# An antibody Fv against an archaeal GYD domain-containing protein

The starting design is an antibody Fv that sits across helices and a neighbouring strand of its target, a GYD domain-containing protein from Archaea. All structures and binding effects described here are computed predictions, not measurements.

Target sequence: MWLQMPFFVSLAKWRTKPTKDMVQQADRLWNKFRDEGGKVVSAYWTIGRYDAVVTIEAPSEKAALKALMRWGDLLHTETLVAIPRDEAVKLLE

Starting design: VH: QVQLVQSGAEVKKPGSSVKVSCKASGYTFTDHPIHWVRQAPGQGLEWMGIITPEDDSTYYNQRFKGRVTITADESTSTAYMELSSLRSEDTAVYYCARPLPGTLSFAYWGQGTLVTVSS VL: DIVMTQTPLSLSVTPGQPASISCRSSQSLLDVFGDQLLHWYLQKPGQSPQLLIYKASNRASGVPDRFSGSGSGTDFTLKISRVEAEDVGVYYCMQSDQVPYTFGQGTKLEIK

Backbone model:
Amino acid sequence: MWLQMPFFVSLAKWRTKPTKDMVQQADRLWNKFRDEGGKVVSAYWTIGRYDAVVTIEAPSEKAALKALMRWGDLLHTETLVAIPRDEAVKLLE
Amino acid sequence: QVQLVQSGAEVKKPGSSVKVSCKASGYTFTDHPIHWVRQAPGQGLEWMGIITPEDDSTYYNQRFKGRVTITADESTSTAYMELSSLRSEDTAVYYCARPLPGTLSFAYWGQGTLVTVSS
Amino acid sequence: DIVMTQTPLSLSVTPGQPASISCRSSQSLLDVFGDQLLHWYLQKPGQSPQLLIYKASNRASGVPDRFSGSGSGTDFTLKISRVEAEDVGVYYCMQSDQVPYTFGQGTKLEIK
């Protein structure tokens, strides 16, 4: 039984210097993801080792992978399966 | 000319199941999700779930507690919604809907299927 | 679940006069892309819902410019500048910021 959407945290680095056209392309990919039932929970461009950190909810790990694969030409990503703190603490019971 | 055409009205007894079909045309079936929304008589609208026909992934409104199953058949461009363990409060018009891409809003709706649950 | 509250639940309007419908959400509908994920539908008697306004303020194709949407965060408004007989029906707001998508209770508009 599906009880809640899993969360994922992606750490991303642009493959080349980002341009406005690349950002518009990325936005179209986010639209596709959202159309499929995904949600972008938070998104930040970051300074340092990575260029962006994004938290998403997706219907499944398969849905998350499908979405992330679309960005392969634009970004290199490292993606973490994530559990909200409230839910993770319950595992200590 | 996107069209969503649903199966006809049904009368069901409590405890049984109903399966409503939604045949899509005018677009590539696997390019867009299908949502299901219901409306009890004289009542508002209630979202039931979504299917992505490309990979059959689904997500359901938890208030239905596993009673709803949404499927898709790419070969016939048809989505289905099955509701089991029917109760009288499940009497409603059931709609399929497709979003306008990138807006997260429902631009296209089926004509609705009345499902009546009575003894 | 995000609760959507519409006011009023019923309107009776003289043709040619303006109408205004309010929708309030239990949490902000602003997403990380700057979109207000609030939409308005009209369900005319005996018909399926039809999209009027998406993302708070964008008119859907074919919708007359007498319809306008505004608002942000948790408070949204649909306005009809001059009500016509064809505008009769029930108006619903819907949020699509998070699943499950949820609708307001509806506002029935009648001509008096």
């Amino acid at each position: 039984m599906w009880l809640q959407m899993p969360f994922f945290v992606s750490l991303a680095k642009w493959r080349t210097k980002p341009t406005k056209d690349m950002v518009q392309q990325a936005d179209r990919l986010w639209n596709k993801f959202r159309d499929e039932g995904g949600k972008v929970v938070s998104a930040y461009w970051t300074i340092g080792r990575y260029d962006a950190v994004v938290t998403i909810e997706a219907p499944s790990e398969k849905a998350a992978l499908k979405a992330l694969m679309r960005w392969g030409d634009l970004l290199h990503t490292e993606t973490l399966v994530a559990i909200p703190r409230d839910e993770a603490v319950k595992l200590l019971e | 000319q996107v069209q969503l055409v649903q199966s006809g009205a049904e009368v069901k007894k409590p405890g049984s199941s109903v399966k409503v079909s939604c045949k899509a045309s005018g677009y590539t079936f696997t390019d867009h999700p299908i949502h299901w929304v219901r409306q009890a008589p004289g009542q508002g609208l209630e979202w039931m779930g979504i299917i992505t026909p490309e990979d059959d992934s689904t997500y359901y409104n938890q208030r239905f507690k596993g009673r709803v199953t949404i499927t898709a058949d790419e070969s016939t461009s048809t989505a289905y919604m099955e509701l089991s363990s029917l109760r009288s409060e499940d009497t409603a018009v059931y709609y399929c809907a497709r979003p306008l891409p990138g807006t997260l809003s429902f631009a296209y709706w089926g004509q609705g299927t009345l499902v009546t649950v009575s003894s | 679940d995000i609760v959507m509250t519409q006011t009023p639940l019923s309107l009776s309007v003289t043709p040619g006069q303006p109408a205004s419908i309010s929708c309030r959400s239990s949490q902000s509908l602003l997403d990380v892309f700057g979109d207000q994920l609030l939409h308005w539908y009209l369900q005319k008697p005996g018909q399926s819902p039809q999209l009027l306004i998406y993302k708070a303020s964008n008119r859907a194709s074919g919708v007359p410019d007498r319809f306008s949407g505004s608002g942000s965060g948790t408070d949204f408004t649909l306005k009809i500048s001059r009500v016509e007989a064809e505008d009769v029906g029930v108006y619903y707001c819907m949020q699509s910021d998070q699943v499950p998508y949820t609708f307001g209770q509806g506002t029935k508009l009648e001509i008096k």

Numbering is sequential along each chain. Binder residues carry VH or VL, and residues without a chain label belong to the target.

CDR-L1 gathers around Arg34, with salt bridges from VL Asp31 and VL Asp35 and packing from VL Phe33. CDR-H3 meets the same helix, CDR-H2 offers two acidic side chains to Lys66, and CDR-L3 reaches Lys39 and Met5. Each mutant is made from the parent, meaning the best design so far, and compared with it.

## CDR-L1, CDR-H1 and CDR-H3 along the Arg34 helix

VH Pro101 grazes Asp35, and VL Leu37 has no lasting contact with the target. Should VH P101A/VL L37F be avoided?

Yes, predicted binding drops, and the parent stays. VH Ala101 still only brushes Asp35, while VL Phe37 rests against Arg34 and VL Val32 loses Ser42. The ring may disturb CDR-L1, or losing proline may loosen CDR-H3; the two effects cannot be separated.

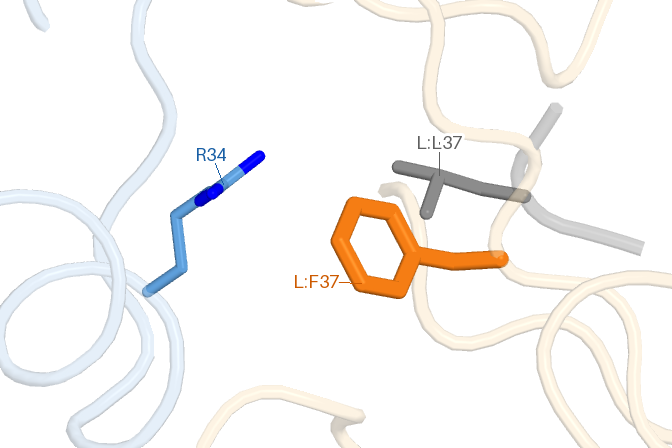
VL L37F beside Arg34, with the old side chain in gray, the new one in orange and the target in blue. Each close-up shows one of several predicted models, with close polar atoms joined by dashes; the text counts only contacts that most of the models share.

VH Pro33 makes only glancing contact with Asp35. How would you characterise the binding outcome of VH P33V?

Predicted binding improves, and this mutant becomes the parent. VH Val33 packs against Glu36, although the backbone hydrogen bond from VH Asp31 to Lys32 is lost. In these surroundings, valine may fit the helix more closely.

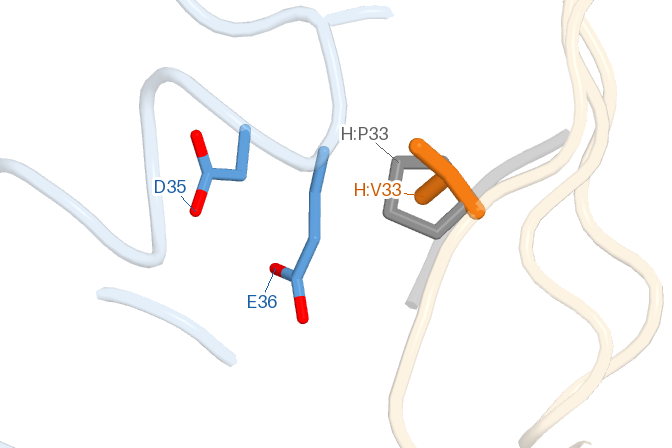
VH P33V with Asp35 and Glu36.

VL Phe33 lies against Trp30, Arg34 and Val40, while VL Leu37 now skims Arg34. Does VL F33I/L37Q impair binding?

Yes, modelled binding is severely impaired, and the pair is discarded. VL Ile33 keeps only Trp30, VL Gln37 still hardly reaches Arg34, and VL Val99 loses Met5. A short, branched side chain probably cannot span helix and strand as the ring does, though the glutamine may share the blame.

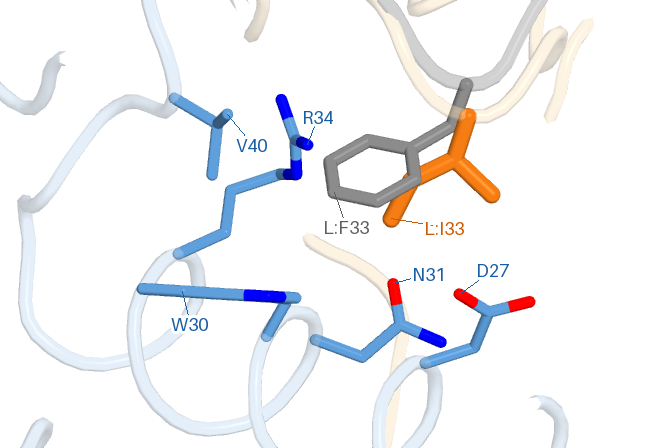
VL F33I among Asp27, Trp30, Asn31, Arg34 and Val40.

The parent's VL Phe33 touches Trp30, Arg34 and Val40. Should VL F33Y be avoided?

Yes, binding is expected to fall, so phenylalanine stays. Tyrosine touches the same residues, and the contacts alone do not explain the loss. One possibility is that its hydroxyl gives up water without finding a hydrogen-bond partner.

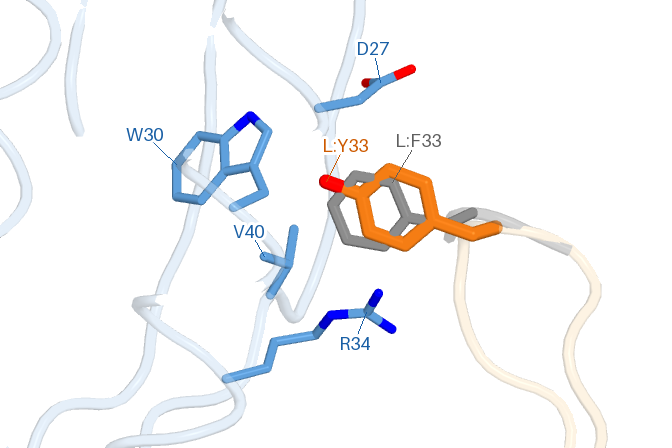
VL F33Y with Asp27, Trp30, Arg34 and Val40.

VH Val33 rests on Glu36. What is the binding outcome of VH V33D?

Predicted binding is greatly impaired, and valine is kept. The mutant cannot be placed reliably on the target, so its contacts are unknown. Repulsion is a likely cause, since the new carboxylate would lie near Asp35 and Glu36.

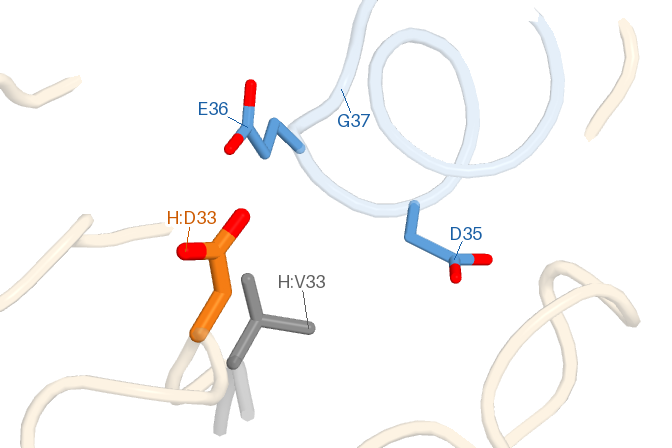
VH V33D with Asp35, Glu36 and Gly37.

VH Gly102 hydrogen-bonds to Asp35 through its backbone, and VL Asp31 forms a salt bridge with Arg34. Does VH G102K/VL D31W impair binding?

Yes, computed binding is far weaker, and neither substitution is kept. No dependable bound arrangement emerges. Lysine may not fit where glycine brings the loop close to the helix, and tryptophan replaces a complementary charge with bulk; either or both could be responsible.

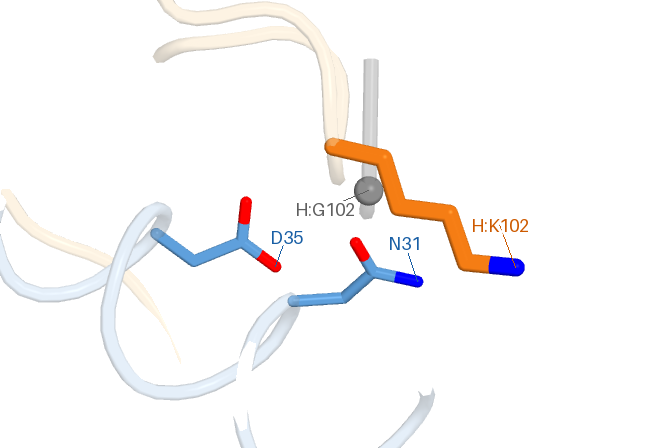
VH G102K with Asn31 and Asp35.

## CDR-H2 between Glu36 and Lys66

VH Ile50 lightly touches Asp35, Glu36 and Gly37. Should VH I50R be avoided?

Yes, predicted binding declines, and the parent is unchanged. VH Arg50 lies against Gly37 and hydrogen-bonds to its backbone, and VH Thr52 gains a bond to the Glu36 backbone. However, VH Asp55 loses its salt bridge to Lys66, and VL Val99 loses Met5. Accommodating a long, charged side chain seems to cost more than the new bonds return.

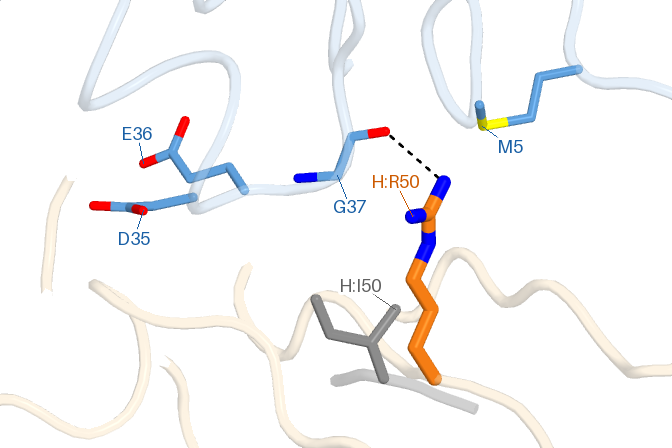
VH I50R with Met5, Asp35, Glu36 and Gly37.

VH Asp55 pairs with the charge of Lys66, while VH Ser57 makes no consistent contact. How would you characterise the outcome of VH D55Y/S57D?

Modelled binding improves, and both substitutions pass into the parent. VH Tyr55 hydrogen-bonds to Glu36, packs against Glu36, Lys62, Ala63 and Lys66, and makes a backbone hydrogen bond to Lys62. VH Asp57 bonds to Ser60 and leans on Lys62. Elsewhere, VH Glu54 gains a salt bridge to Arg70, and VH Asp31 regains Lys32. Broad packing across two helices plausibly outweighs the lost ion pair, but neither substitution can be credited alone.

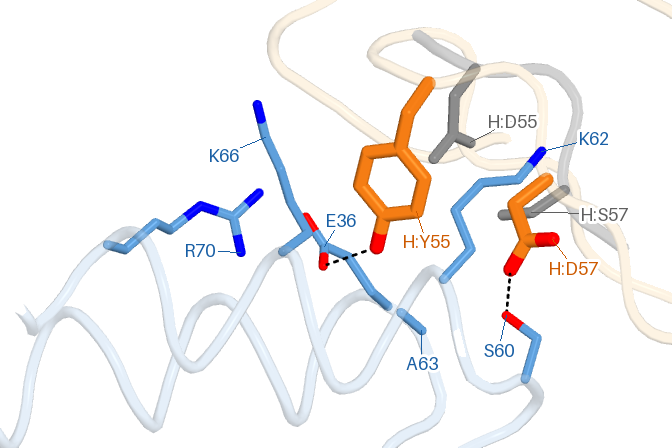
VH D55Y/S57D with Glu36, Ser60, Lys62, Ala63, Lys66 and Arg70.

## The basic patches at Arg34 and Lys66

VL Asp31 forms a salt bridge with Arg34. Does VL D31G impair binding?

Yes, binding is predicted to weaken, so aspartate remains. Glycine makes no stable contact, and although VL Val32 picks up Val41, VH Tyr55 loses its packing against Glu36. The missing charge partner for Arg34 is the simplest explanation, perhaps compounded by a more flexible loop.

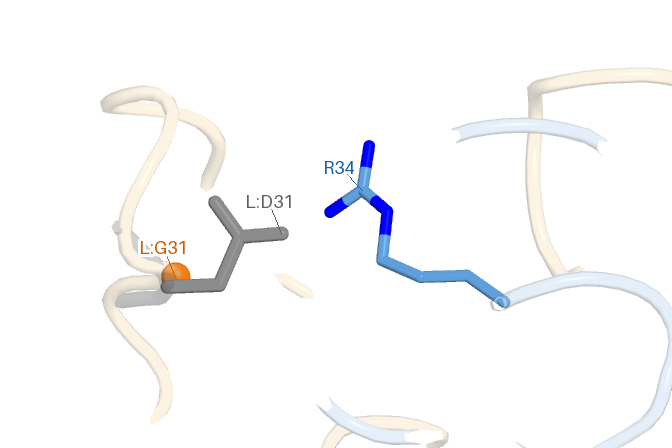
VL D31G beside Arg34.

VL Phe33 covers Trp30, Arg34 and Val40, and VL Asp35 makes an ion pair with Arg34. Should VL F33Q/D35Q be avoided?

Yes, computed binding drops steeply, and the parent stands. VL Gln33 hydrogen-bonds to Asp27 and Arg34, but the ring's packing is gone and VL Gln35 falls out of contact. Across the interface, VH Glu54 loses Arg70 and VH Tyr55 loses Glu36. The new hydrogen bonds apparently cannot replace both an aromatic surface and a salt bridge.

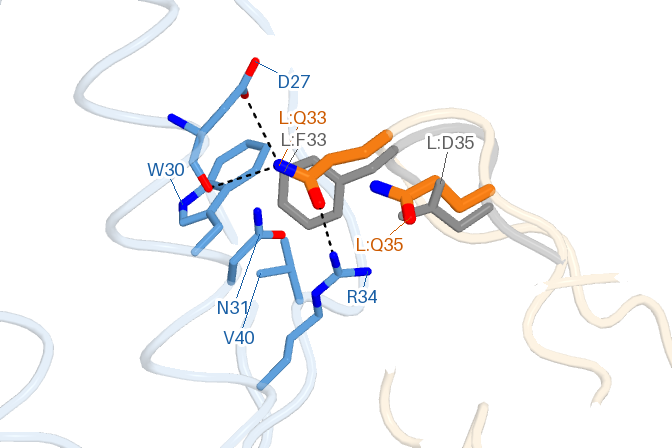
VL F33Q/D35Q with Asp27, Trp30, Asn31, Arg34 and Val40.

VH Glu54 forms salt bridges with Lys66 and Arg70, but also lies near the like charge of Glu36. What is the binding outcome of VH E54Y?

Predicted binding is much poorer, and glutamate is retained. VH Tyr54 scarcely reaches Lys66, VH Ile50 and VH Thr52 stop packing against Glu36, and VH Asp31 loses its bond to Lys32. Attraction to the basic residues appears to matter far more than any repulsion from Glu36.

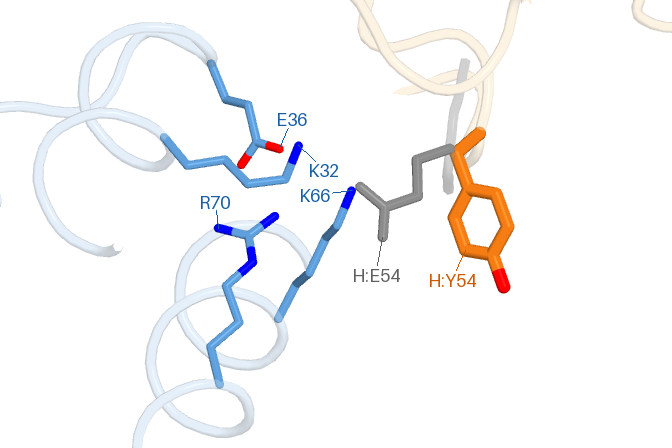
VH E54Y with Lys32, Glu36, Lys66 and Arg70.

## CDR-H3 and CDR-H1 over Asp35 and Glu36

VH Pro99 has no persistent contact with the target. Does VH P99L impair binding?

No, it improves predicted binding, and this mutant becomes the parent. VH Leu99 packs against Asp35, while the backbone hydrogen bond from VH Gly102 to that residue disappears. Leucine probably fills space that proline leaves open, and releasing proline's backbone constraint may also help the loop settle.

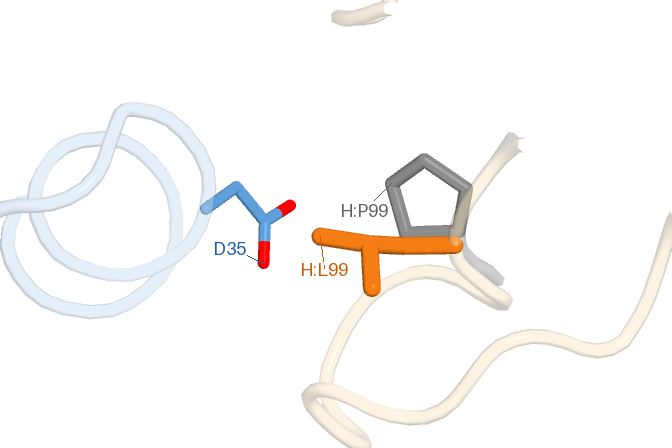
VH P99L beside Asp35.

VH Val33 now lies against both Asp35 and Glu36. Should VH V33P, which restores the starting residue, be avoided?

Not necessarily; it is predicted to be about neutral, and the parent keeps valine. Proline now packs against Glu36, a contact it lacks in the starting design. The intervening substitutions may let either compact residue reach the helix, which suggests that valine's advantage depends on its neighbours.

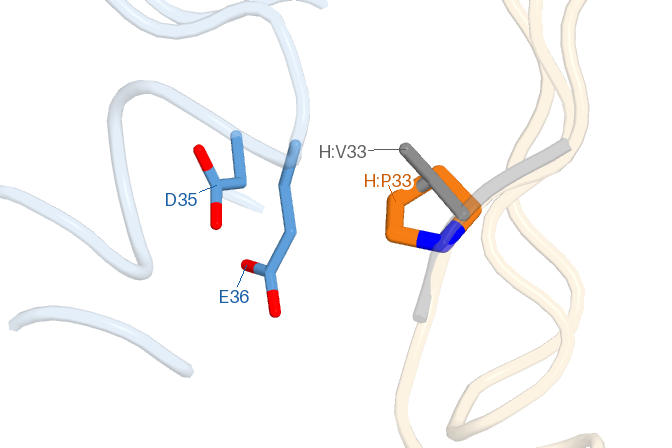
VH V33P with Asp35 and Glu36.

## VL along the Lys39 strand

VL Val32 sits on Val40 and Ser42, and VL Asp35 forms a salt bridge with Arg34. How would you characterise the outcome of VL V32F/D35Q?

Modelled binding is strongly impaired, and the pair is dropped. VL Phe32 lies farther along the strand, on Ser42, Ala43 and Tyr44, while VL Gln35 merely grazes Arg34. Both mutants containing VL D35Q fare very poorly, which points to the lost salt bridge, but that substitution is not tested alone.

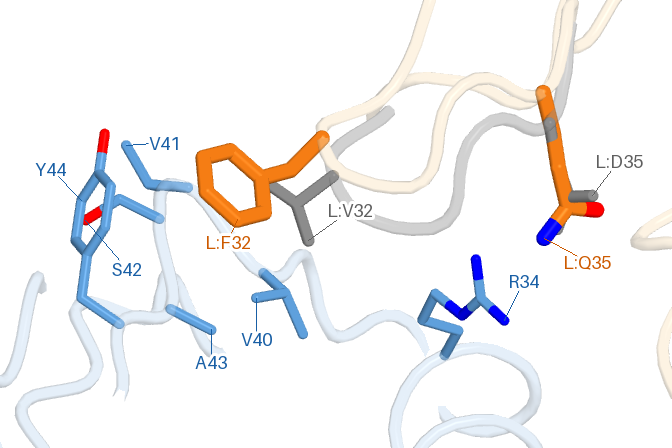
VL V32F/D35Q with Arg34, Val40, Val41, Ser42, Ala43 and Tyr44.

VL Asp97 forms a salt bridge with Lys39. Does VL D97Y impair binding?

No; predicted binding is left essentially intact, and the parent keeps aspartate. VL Tyr97 packs along Lys39, and VL Gln98 gains a hydrogen bond to it. Together these seem to make up for the ion pair.

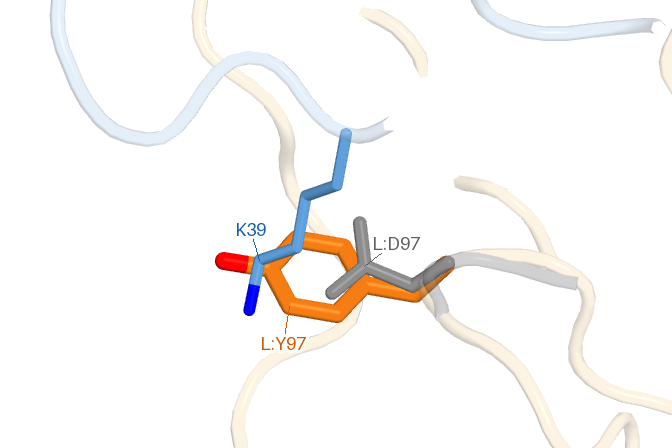
VL D97Y beside Lys39.

## The whole interface

The best design of the series carries VH P33V/D55Y/S57D/P99L, with VL unchanged. Its predicted binding is far better than that of the starting design, and its interface is modelled with confidence.

Final design: VH: QVQLVQSGAEVKKPGSSVKVSCKASGYTFTDHVIHWVRQAPGQGLEWMGIITPEYDDTYYNQRFKGRVTITADESTSTAYMELSSLRSEDTAVYYCARLLPGTLSFAYWGQGTLVTVSS VL: DIVMTQTPLSLSVTPGQPASISCRSSQSLLDVFGDQLLHWYLQKPGQSPQLLIYKASNRASGVPDRFSGSGSGTDFTLKISRVEAEDVGVYYCMQSDQVPYTFGQGTKLEIK

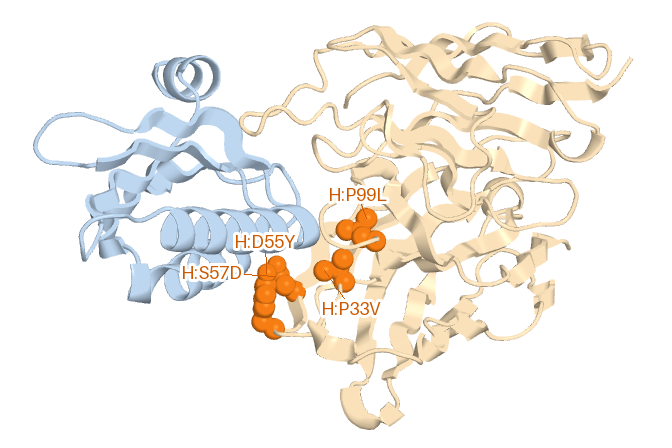
The final complex, with the target in pale blue, the binder in pale orange and the side chains that differ from the start as orange spheres.

Around Arg34, the predictions favor aspartates at VL 31 and VL 35, with phenylalanine at VL 33 spanning Trp30, Arg34 and Val40. Over Asp35 and Glu36, they favor nonpolar packing despite the target's negative charge: valine or, in the final setting, proline at VH 33, isoleucine at VH 50 and leucine at VH 99. Toward the Lys66 helix, they favor glutamate at VH 54, which pairs with Lys32, Lys66 and Arg70 in the final design, along with VH Tyr55 and VH Asp57 taken together. Lys39 accepts either aspartate or tyrosine at VL 97.

The predictions argue against an acid at VH 33, arginine at VH 50, even a tyrosine in place of VL Phe33, and bulky residues introduced together at VH 102 and VL 31. Every mutant that removes the acid at VL 31, VL 35 or VH 54 is expected to bind less well than its parent.